Engineer: The target is a MORN repeat variant from Salipaludibacillus aurantiacus: MVKYNVVKIEYHDKNGKKIKFDCQDVELFDNTPEYTGYWSAERVTYKDFRLTEKNRSQFIFYTDQHIRLEGRGAVQSNGQNGYSIIGEGELVRK

The starting binder is an antibody Fv, numbered sequentially along each chain: VH: EVQLVESGGGLVQPGGSLRLSCAASGFNYLNSVAHWVRQAPGKGLEWVAVVRFLSDKTNYADSVKGRFTISADTSKNTAYLQMNSLRAEDTAVYYCSRIVQRRGIIRIYWGQGTLVTVSS VL: DIQMTQSPSSLSASVGDRVTITCRASQDIDLRLAWYQQKPGKAPKLLIYSASKLESGVPSRFSGSRSGTDFTLTISSLQPEDFATYYCQQNGGVNGAWTFGQGTKVEIK

A model of the two together, with the target as the first chain:
């Protein structure tokens, strides 16, 4: 399992508009070398996040180590604890 | 505490149908995956199907494609295996396995199996 | 599709023996391999995940290793309770498909 500190997230909303926002305290967990499709970004707090559970998109994660990671995922609301982005496939370094 | 409860096995005639259930508690259903694995008497383990609860993506072994349907009911934290057009070679113990991811930690759970017997 | 070729299909050994079971994947699967133990009438029990990591509660006499597409389960000193069938399992298939090896039955003399 590899962990990254995420500083920025980018995706396209349901209308195709590019959304890019800064992050604080977001952790990206990558288990894909051991389990296909198992990665997640946790503690995502973005108040303009207008997604329902199961909302799916291609996400780009910018890390504090200047690494970019891209993967298809779905957003899960954790109530007052913000959101998780749950992977559905590979997480590719760009 | 995570618990897996399988149900729905039994005796059925060839060509019949049966629905298996795999109910789980103690983890986040959106961050889970369910598999069905079967074992015919005296034989090895054979993977049958998978569903991802969050996306409803599925896949099937070639031996069951077109006859079996795996599904997830997120409101009940339950996976199902609908088995149609059953054949004698589908006779097996059917196991459910659930994979849960929580903050990078992977947990894999197994049920104890439910027996399906297909005979005339 | 990813195929797993497991060998041997059966073996007999004495308590205290070193036992080695192998699986070969038909393509690169990275670390996406598990080893399971199954006793008659019971569900499979996970022993090794991620090719070489020991599951919690599993005795340290069990170990796993990888060389390319070749994977090995080793029991360093066979115990009476290790009489079982062992399976390798890959988890790298399309949309999370799994494949099991055909199994290895370990019989104690």
């Amino acid at each position: 399992m590899v962990k990254y500190n995420v500083v920025k997230i980018e995706y396209h909303d349901k209308n195709g508009k590019k959304i890019k926002f800064d992050c604080q305290d977001v952790e990206l967990f990558d288990n894909t070398p051991e389990y296909t499709g198992y990665w997640s970004a946790e503690r995502v707090t973005y108040k303009d996040f207008r997604l329902t559970e199961k909302n799916r998109s291609q996400f780009i994660f910018y890390t504090d180590q200047h690494i970019r990671l891209e993967g298809r995922g779905a957003v899960q609301s954790n109530g007052q604890n913000g959101y998780s982005i749950i992977g559905e496939g590979e997480l590719v370094r760009k | 505490e995570v618990q897996l409860v399988e149900s729905g096995g039994g005796l059925v005639q060839p060509g019949g149908s049966l629905r298996l259930s795999c109910a789980a508690s103690g983890f986040n259903y959106l961050n889970s995956v369910a598999h069905w694995v079967r074992q015919a008497p005296g034989k090895g383990l054979e993977w049958v199907a998978v569903v991802r609860f969050l996306s409803d993506k599925t896949n099937y072994a070639d031996s069951v494609k077109g006859r079996f349907t795996i599904s997830a009911d997120t409101s009940k934290n339950t996976a199902y295996l609908q088995m149609n057009s059953l054949r004698a070679e589908d006779t097996a113990v059917y196991y459910c396995s659930r994979i849960v991811q929580r903050r990078g930690i992977i947990r894999i759970y197994w049920g104890q199996g439910t027996l399906v017997t297909v005979s005339s | 599709d990813i195929q797993m070729t497991q060998s041997p299909s059966s073996l007999s050994a004495s308590v205290g023996d070193r036992v080695t079971i192998t699986c070969r994947a038909s393509q690169d699967i990275d670390l996406r391999l598990a080893w399971y133990q199954q006793k008659p009438g019971k569900a499979p029990k996970l022993l090794i995940y991620s090719a070489s990591k020991l599951e919690s509660g599993v005795p340290s006499r069990f170990s796993g290793s990888r060389s390319g597409t070749d994977f090995t389960l080793t029991i360093s000193s066979l115990q009476p309770e290790d009489f079982a069938t062992y399976y390798c399992q890959q988890n790298g298939g399309v949309n999370g498909a799994w494949t099991f090896g055909q199994g290895t039955k370990v019989e104690i003399k």

How does it sit?

Analyst: Every structure and outcome here is computed, not measured. In CDR-H3, heavy I99, Q101, I106 and I108 cover a target loop bearing N31, Y35, Y38 and W39, while heavy R103 pairs with target E27. CDR-H1 and CDR-H2 reach target K54, A74, Q76 and I86. The light chain gathers around target P33 through T36.

Engineer: What comes of heavy R103T with light D30L and Y49A?

Analyst: The mutant ranks worse than the start. Threonine at heavy 103 still touches target F29 but loses the salt bridge to E27. Light 30, in CDR-L1, stays against target P33, and framework position light 49 still only grazes target Y35. Light S50 also loses its hydrogen bond to target E34. The missing charge pair is a plausible cause, though not isolated.

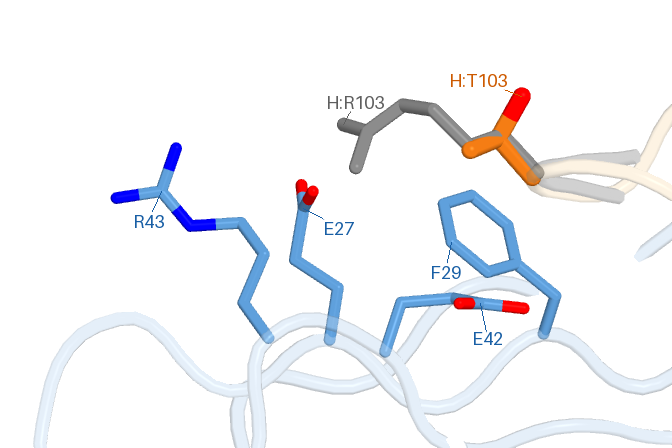
Heavy R103T, with the old side chain gray, the new one orange, and target E27, F29, E42 and R43 blue. These views use one predicted model apiece and draw its polar contacts as dashes; the text follows the consensus of the predictions, so the two can differ.

Engineer: And heavy I106K with light G92P?

Analyst: The predicted effect is strongly negative. Heavy I106 normally nestles against target N31, Y35 and Y38, and light G92, in CDR-L3, brushes target T36. The mutant cannot be placed reliably. Burying a charge among aromatic rings could be costly, but this pair alone cannot assign blame.

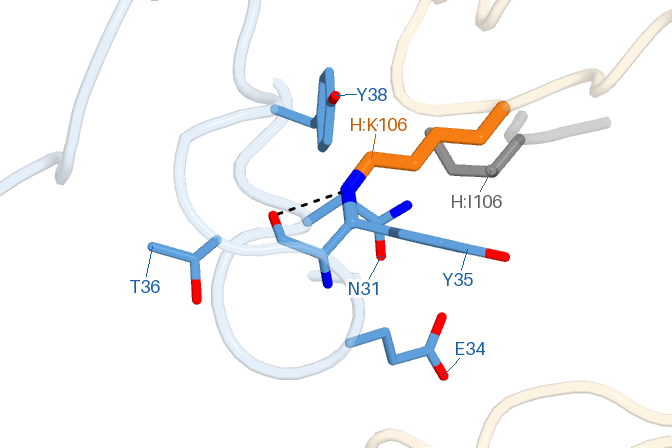
Heavy I106K with target N31, E34, Y35, T36 and Y38.

Engineer: What about heavy V33Q, in CDR-H1?

Analyst: It is predicted to be neutral, so the start remains the incumbent. Valine hardly reaches target Y38, whereas glutamine lies against it and hydrogen-bonds to the target T36 backbone. Heavy N31 and I99 gain contacts too, but light R32 loses its bond to target T36. The added contacts bring no clear advantage.

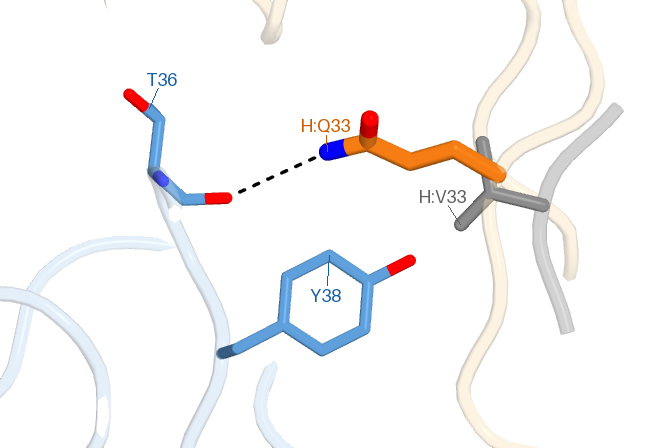
Heavy V33Q with target T36 and Y38.

Engineer: How does heavy G104N, in CDR-H3, fare?

Analyst: It underperforms in silico. The glycine backbone hydrogen-bonds to target N31; asparagine gives that up and leans on target M1 and F29. Light R32 also loses its salt bridge to target E90. Glycine may permit a loop shape that a side chain disturbs.

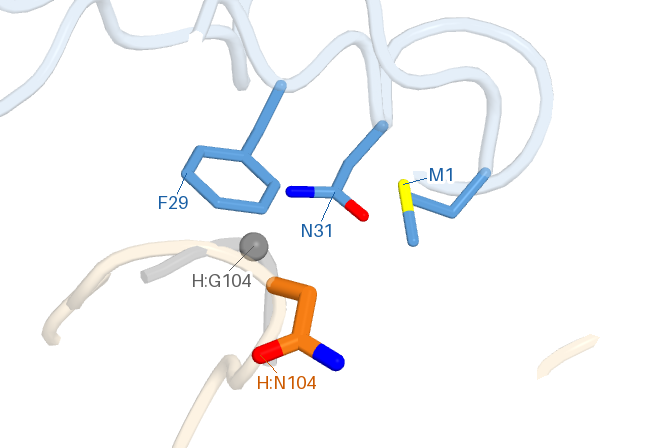
Heavy G104N with target M1, F29 and N31.

Engineer: What about heavy L30V plus heavy I106Q?

Analyst: That mutant ranks far worse. Heavy L30, in CDR-H1, rests on target Q76 beforehand, and heavy I106 on the tyrosine patch, but no dependable pose emerges afterward. Another polar replacement at heavy 106 suggests a need for hydrophobic packing, although the shorter valine may contribute.

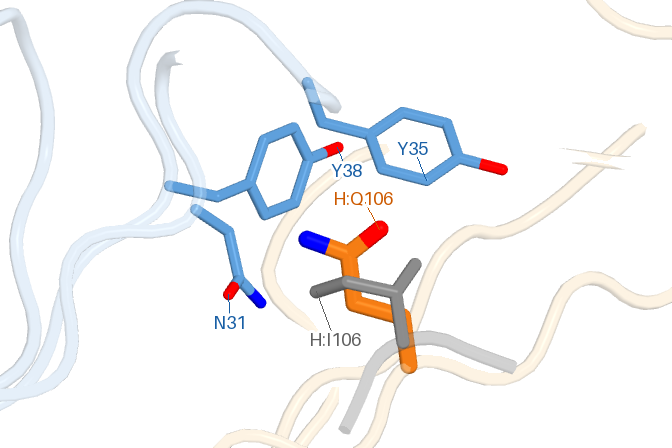
Heavy I106Q with target N31, Y35 and Y38.

Engineer: And light G92P alone?

Analyst: It is predicted to be beneficial and becomes the incumbent. Proline, like glycine, only skims target T36. Nearby, however, light V94 gains a backbone-to-backbone hydrogen bond with target T36 and packs against G37, while light L31 and R32 slip off target E34. Proline's ring may hold CDR-L3 in a useful shape. This also points to heavy I106K as the trouble in the earlier pair.

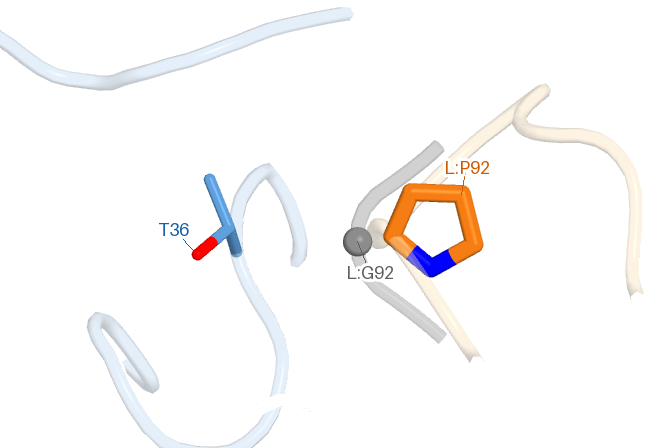
Light G92P with target T36.

Engineer: On that background, what do heavy D56S, light K53R and light G93S do?

Analyst: Their predicted effect is negative. Light K53, in CDR-L2, packs and forms a salt bridge with target E34, which arginine scarcely touches despite having the same charge. Heavy 56, in CDR-H2, has no stable contact in either this incumbent or the mutant, and light 93 stays marginal. Heavy L30 also leaves target Q76. The lost salt bridge may matter, but the edits are not separated.

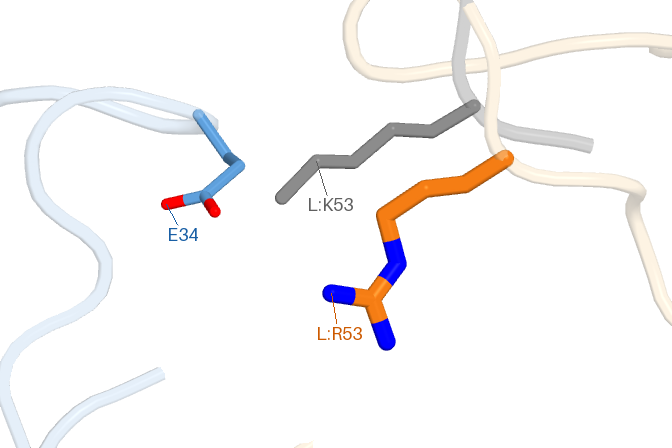
Light K53R with target E34.

Engineer: How about heavy L30Y with heavy G104S?

Analyst: The pair is predicted to be strongly deleterious. Tyrosine keeps little of leucine's packing against target Q76. Serine touches target M1 and loses the backbone bond to target N31, which passes to heavy R103. That loss echoes heavy G104N, though either edit could be costly.

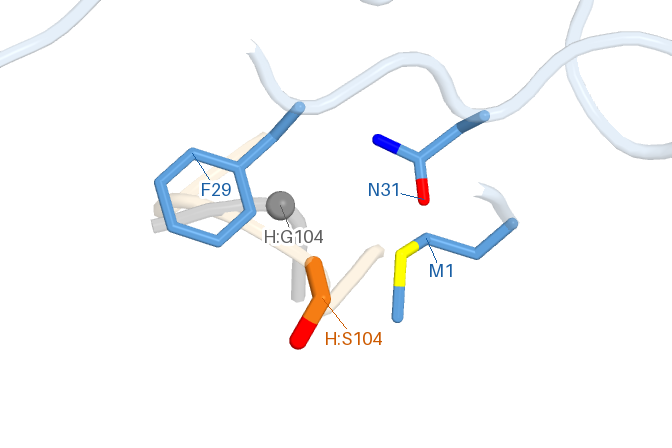
Heavy G104S with target M1, F29 and N31.

Engineer: What of heavy Y29S, D56G and Q101I together?

Analyst: They rank worse. Heavy 29 and 56 make no lasting contact before or after. Heavy Q101 lies against target Y38 and W39 and hydrogen-bonds to the W39 backbone; isoleucine retains only the Y38 packing. Losing the amide is a reasonable suspect.

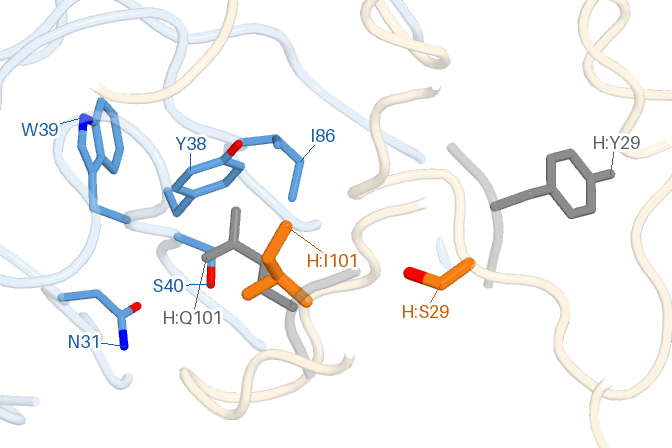
Heavy Q101I and Y29S with target N31, Y38, W39, S40 and I86.

Engineer: And heavy Q101N?

Analyst: It underperforms the incumbent in silico. Asparagine keeps an amide but is one carbon shorter. It bonds to the backbone of target Y38 instead of W39 and no longer packs against either, so reach seems to matter in this setting.

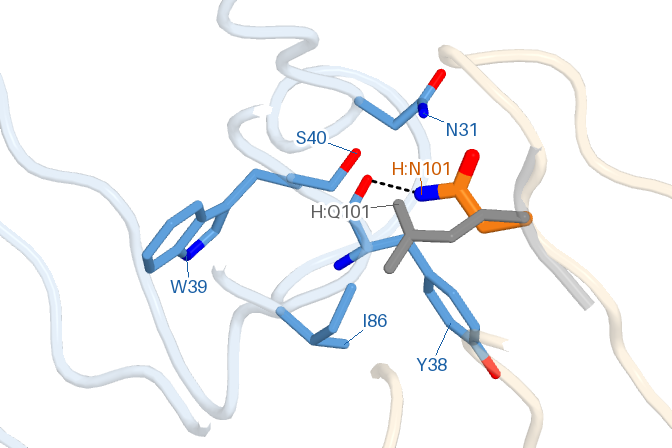
Heavy Q101N with target N31, Y38, W39, S40 and I86.

Engineer: What does heavy G104N do with light P92 present?

Analyst: It ranks far worse. Asparagine again trades the bond to target N31 for contact with F29. Heavy R103 picks up a backbone bond to target N31, and heavy Q101 bonds to target S40, but these apparently cannot replace what glycine provides.

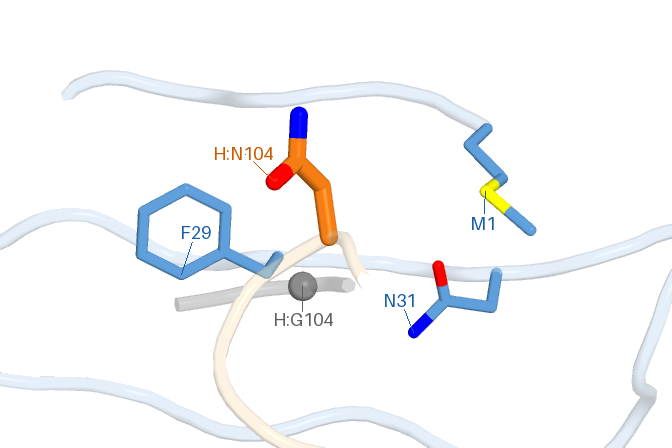
Heavy G104N with target M1, F29 and N31.

Engineer: What about heavy I106Y?

Analyst: The predicted effect is sharply negative. Isoleucine's fit against target N31, Y35 and Y38 gives way to a complex too uncertain to interpret. Taken with lysine and glutamine, tyrosine suggests that this site needs a compact shape as well as nonpolar character.

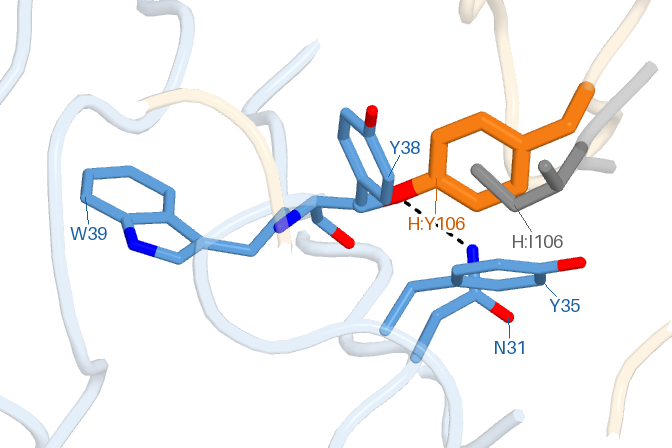
Heavy I106Y with target N31, Y35, Y38 and W39.

Engineer: And heavy V33Q and R52S with light G96E?

Analyst: This mutant outperforms the incumbent in silico, and all three edits carry forward. Heavy 33 goes from packing against target Y38 to grazing it, heavy 52 loses its bond to the target G87 backbone, and light 96 has no persistent contact either way. The gains lie elsewhere: heavy L54 adds target V75 and Q76, and light V94 adds target E88. Removing arginine's bulk may let CDR-H2 settle, but no single edit can be credited.

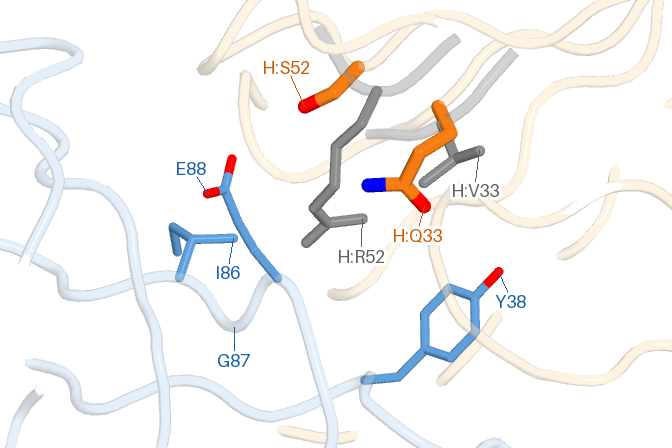
Heavy R52S and V33Q with target Y38, I86, G87 and E88.

Engineer: How does heavy D56G fare from there?

Analyst: It is predicted to be deleterious. In this incumbent, heavy D56 forms a salt bridge with target K54, as it does at the start. Glycine has no carboxylate and loses the contact, which probably explains the decline.

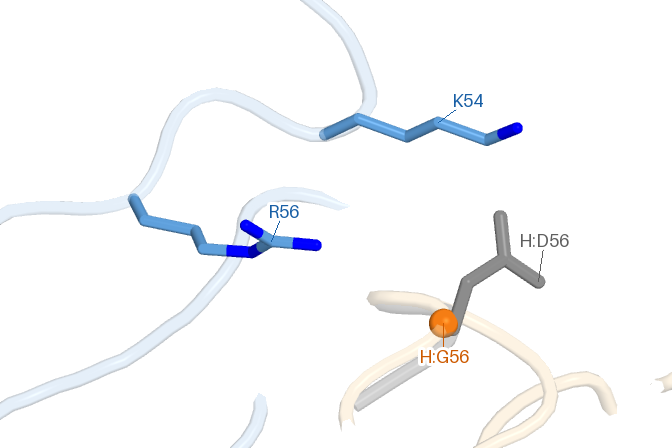
Heavy D56G with target K54 and R56.

Engineer: What about heavy Q101N with light Y49S?

Analyst: The predicted effect is positive, and both are kept. Heavy Q101 here bonds to target N31 and packs against Y38 and W39; asparagine instead bonds to the Y38 backbone. Light Y49 now lies against target E34 and Y35, while serine merely brushes Y35. Heavy I99 takes over from heavy I108 on target Y35, light D30 and L31 gain target P33 and E34 respectively, and light K53 loses its salt bridge. Since heavy Q101N alone ranks worse on an earlier background, its effect may depend on context, perhaps on room left by the smaller serine.

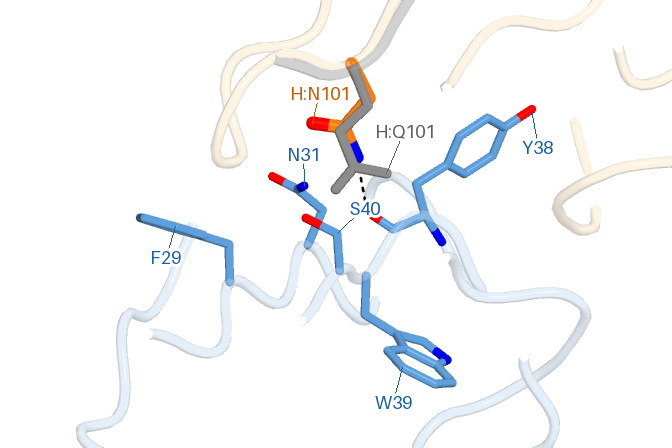
Heavy Q101N with target F29, N31, Y38, W39 and S40.

Engineer: Which design is best overall?

Analyst: That mutant, which ranks far better than the start and has a confidently predicted interface: VH: EVQLVESGGGLVQPGGSLRLSCAASGFNYLNSQAHWVRQAPGKGLEWVAVVSFLSDKTNYADSVKGRFTISADTSKNTAYLQMNSLRAEDTAVYYCSRIVNRRGIIRIYWGQGTLVTVSS VL: DIQMTQSPSSLSASVGDRVTITCRASQDIDLRLAWYQQKPGKAPKLLISSASKLESGVPSRFSGSRSGTDFTLTISSLQPEDFATYYCQQNPGVNEAWTFGQGTKVEIK

It carries heavy V33Q, R52S and Q101N, and light Y49S, G92P and G96E.

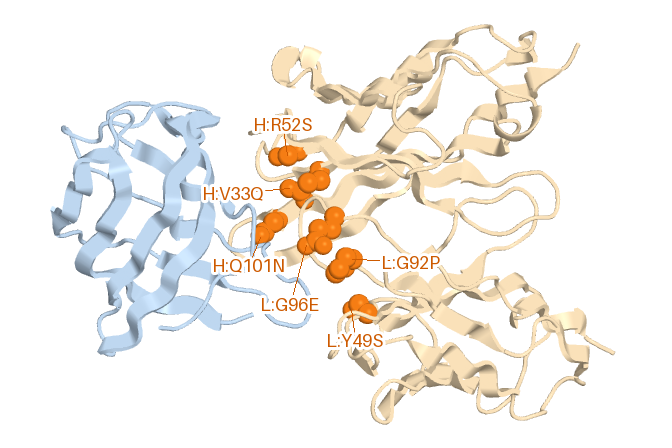
The whole final complex, with the target pale blue, the binder pale orange, and side chains that differ from the start as orange spheres.

Engineer: What does this target want from a binder?

Analyst: The predictions favor aliphatic side chains against target Y35 and Y38, supplied by heavy I106 and I99, with glycine at heavy 104 bonding to target N31. Around that core they favor an acid at heavy 56 for target K54 and, less certainly, arginine at heavy 103 for target E27. Leucines at heavy 30 and 54 cover the surface around target Q76. Proline at light 92 appears to help light V94 meet the target T36 backbone, and heavy 101 suits an amide whose best length depends on its surroundings.

They disfavor lysine, glutamine or tyrosine at heavy 106, adding a side chain at heavy 104, and removing the heavy chain's salt bridges. Extra contacts alone do not ensure stronger predicted binding.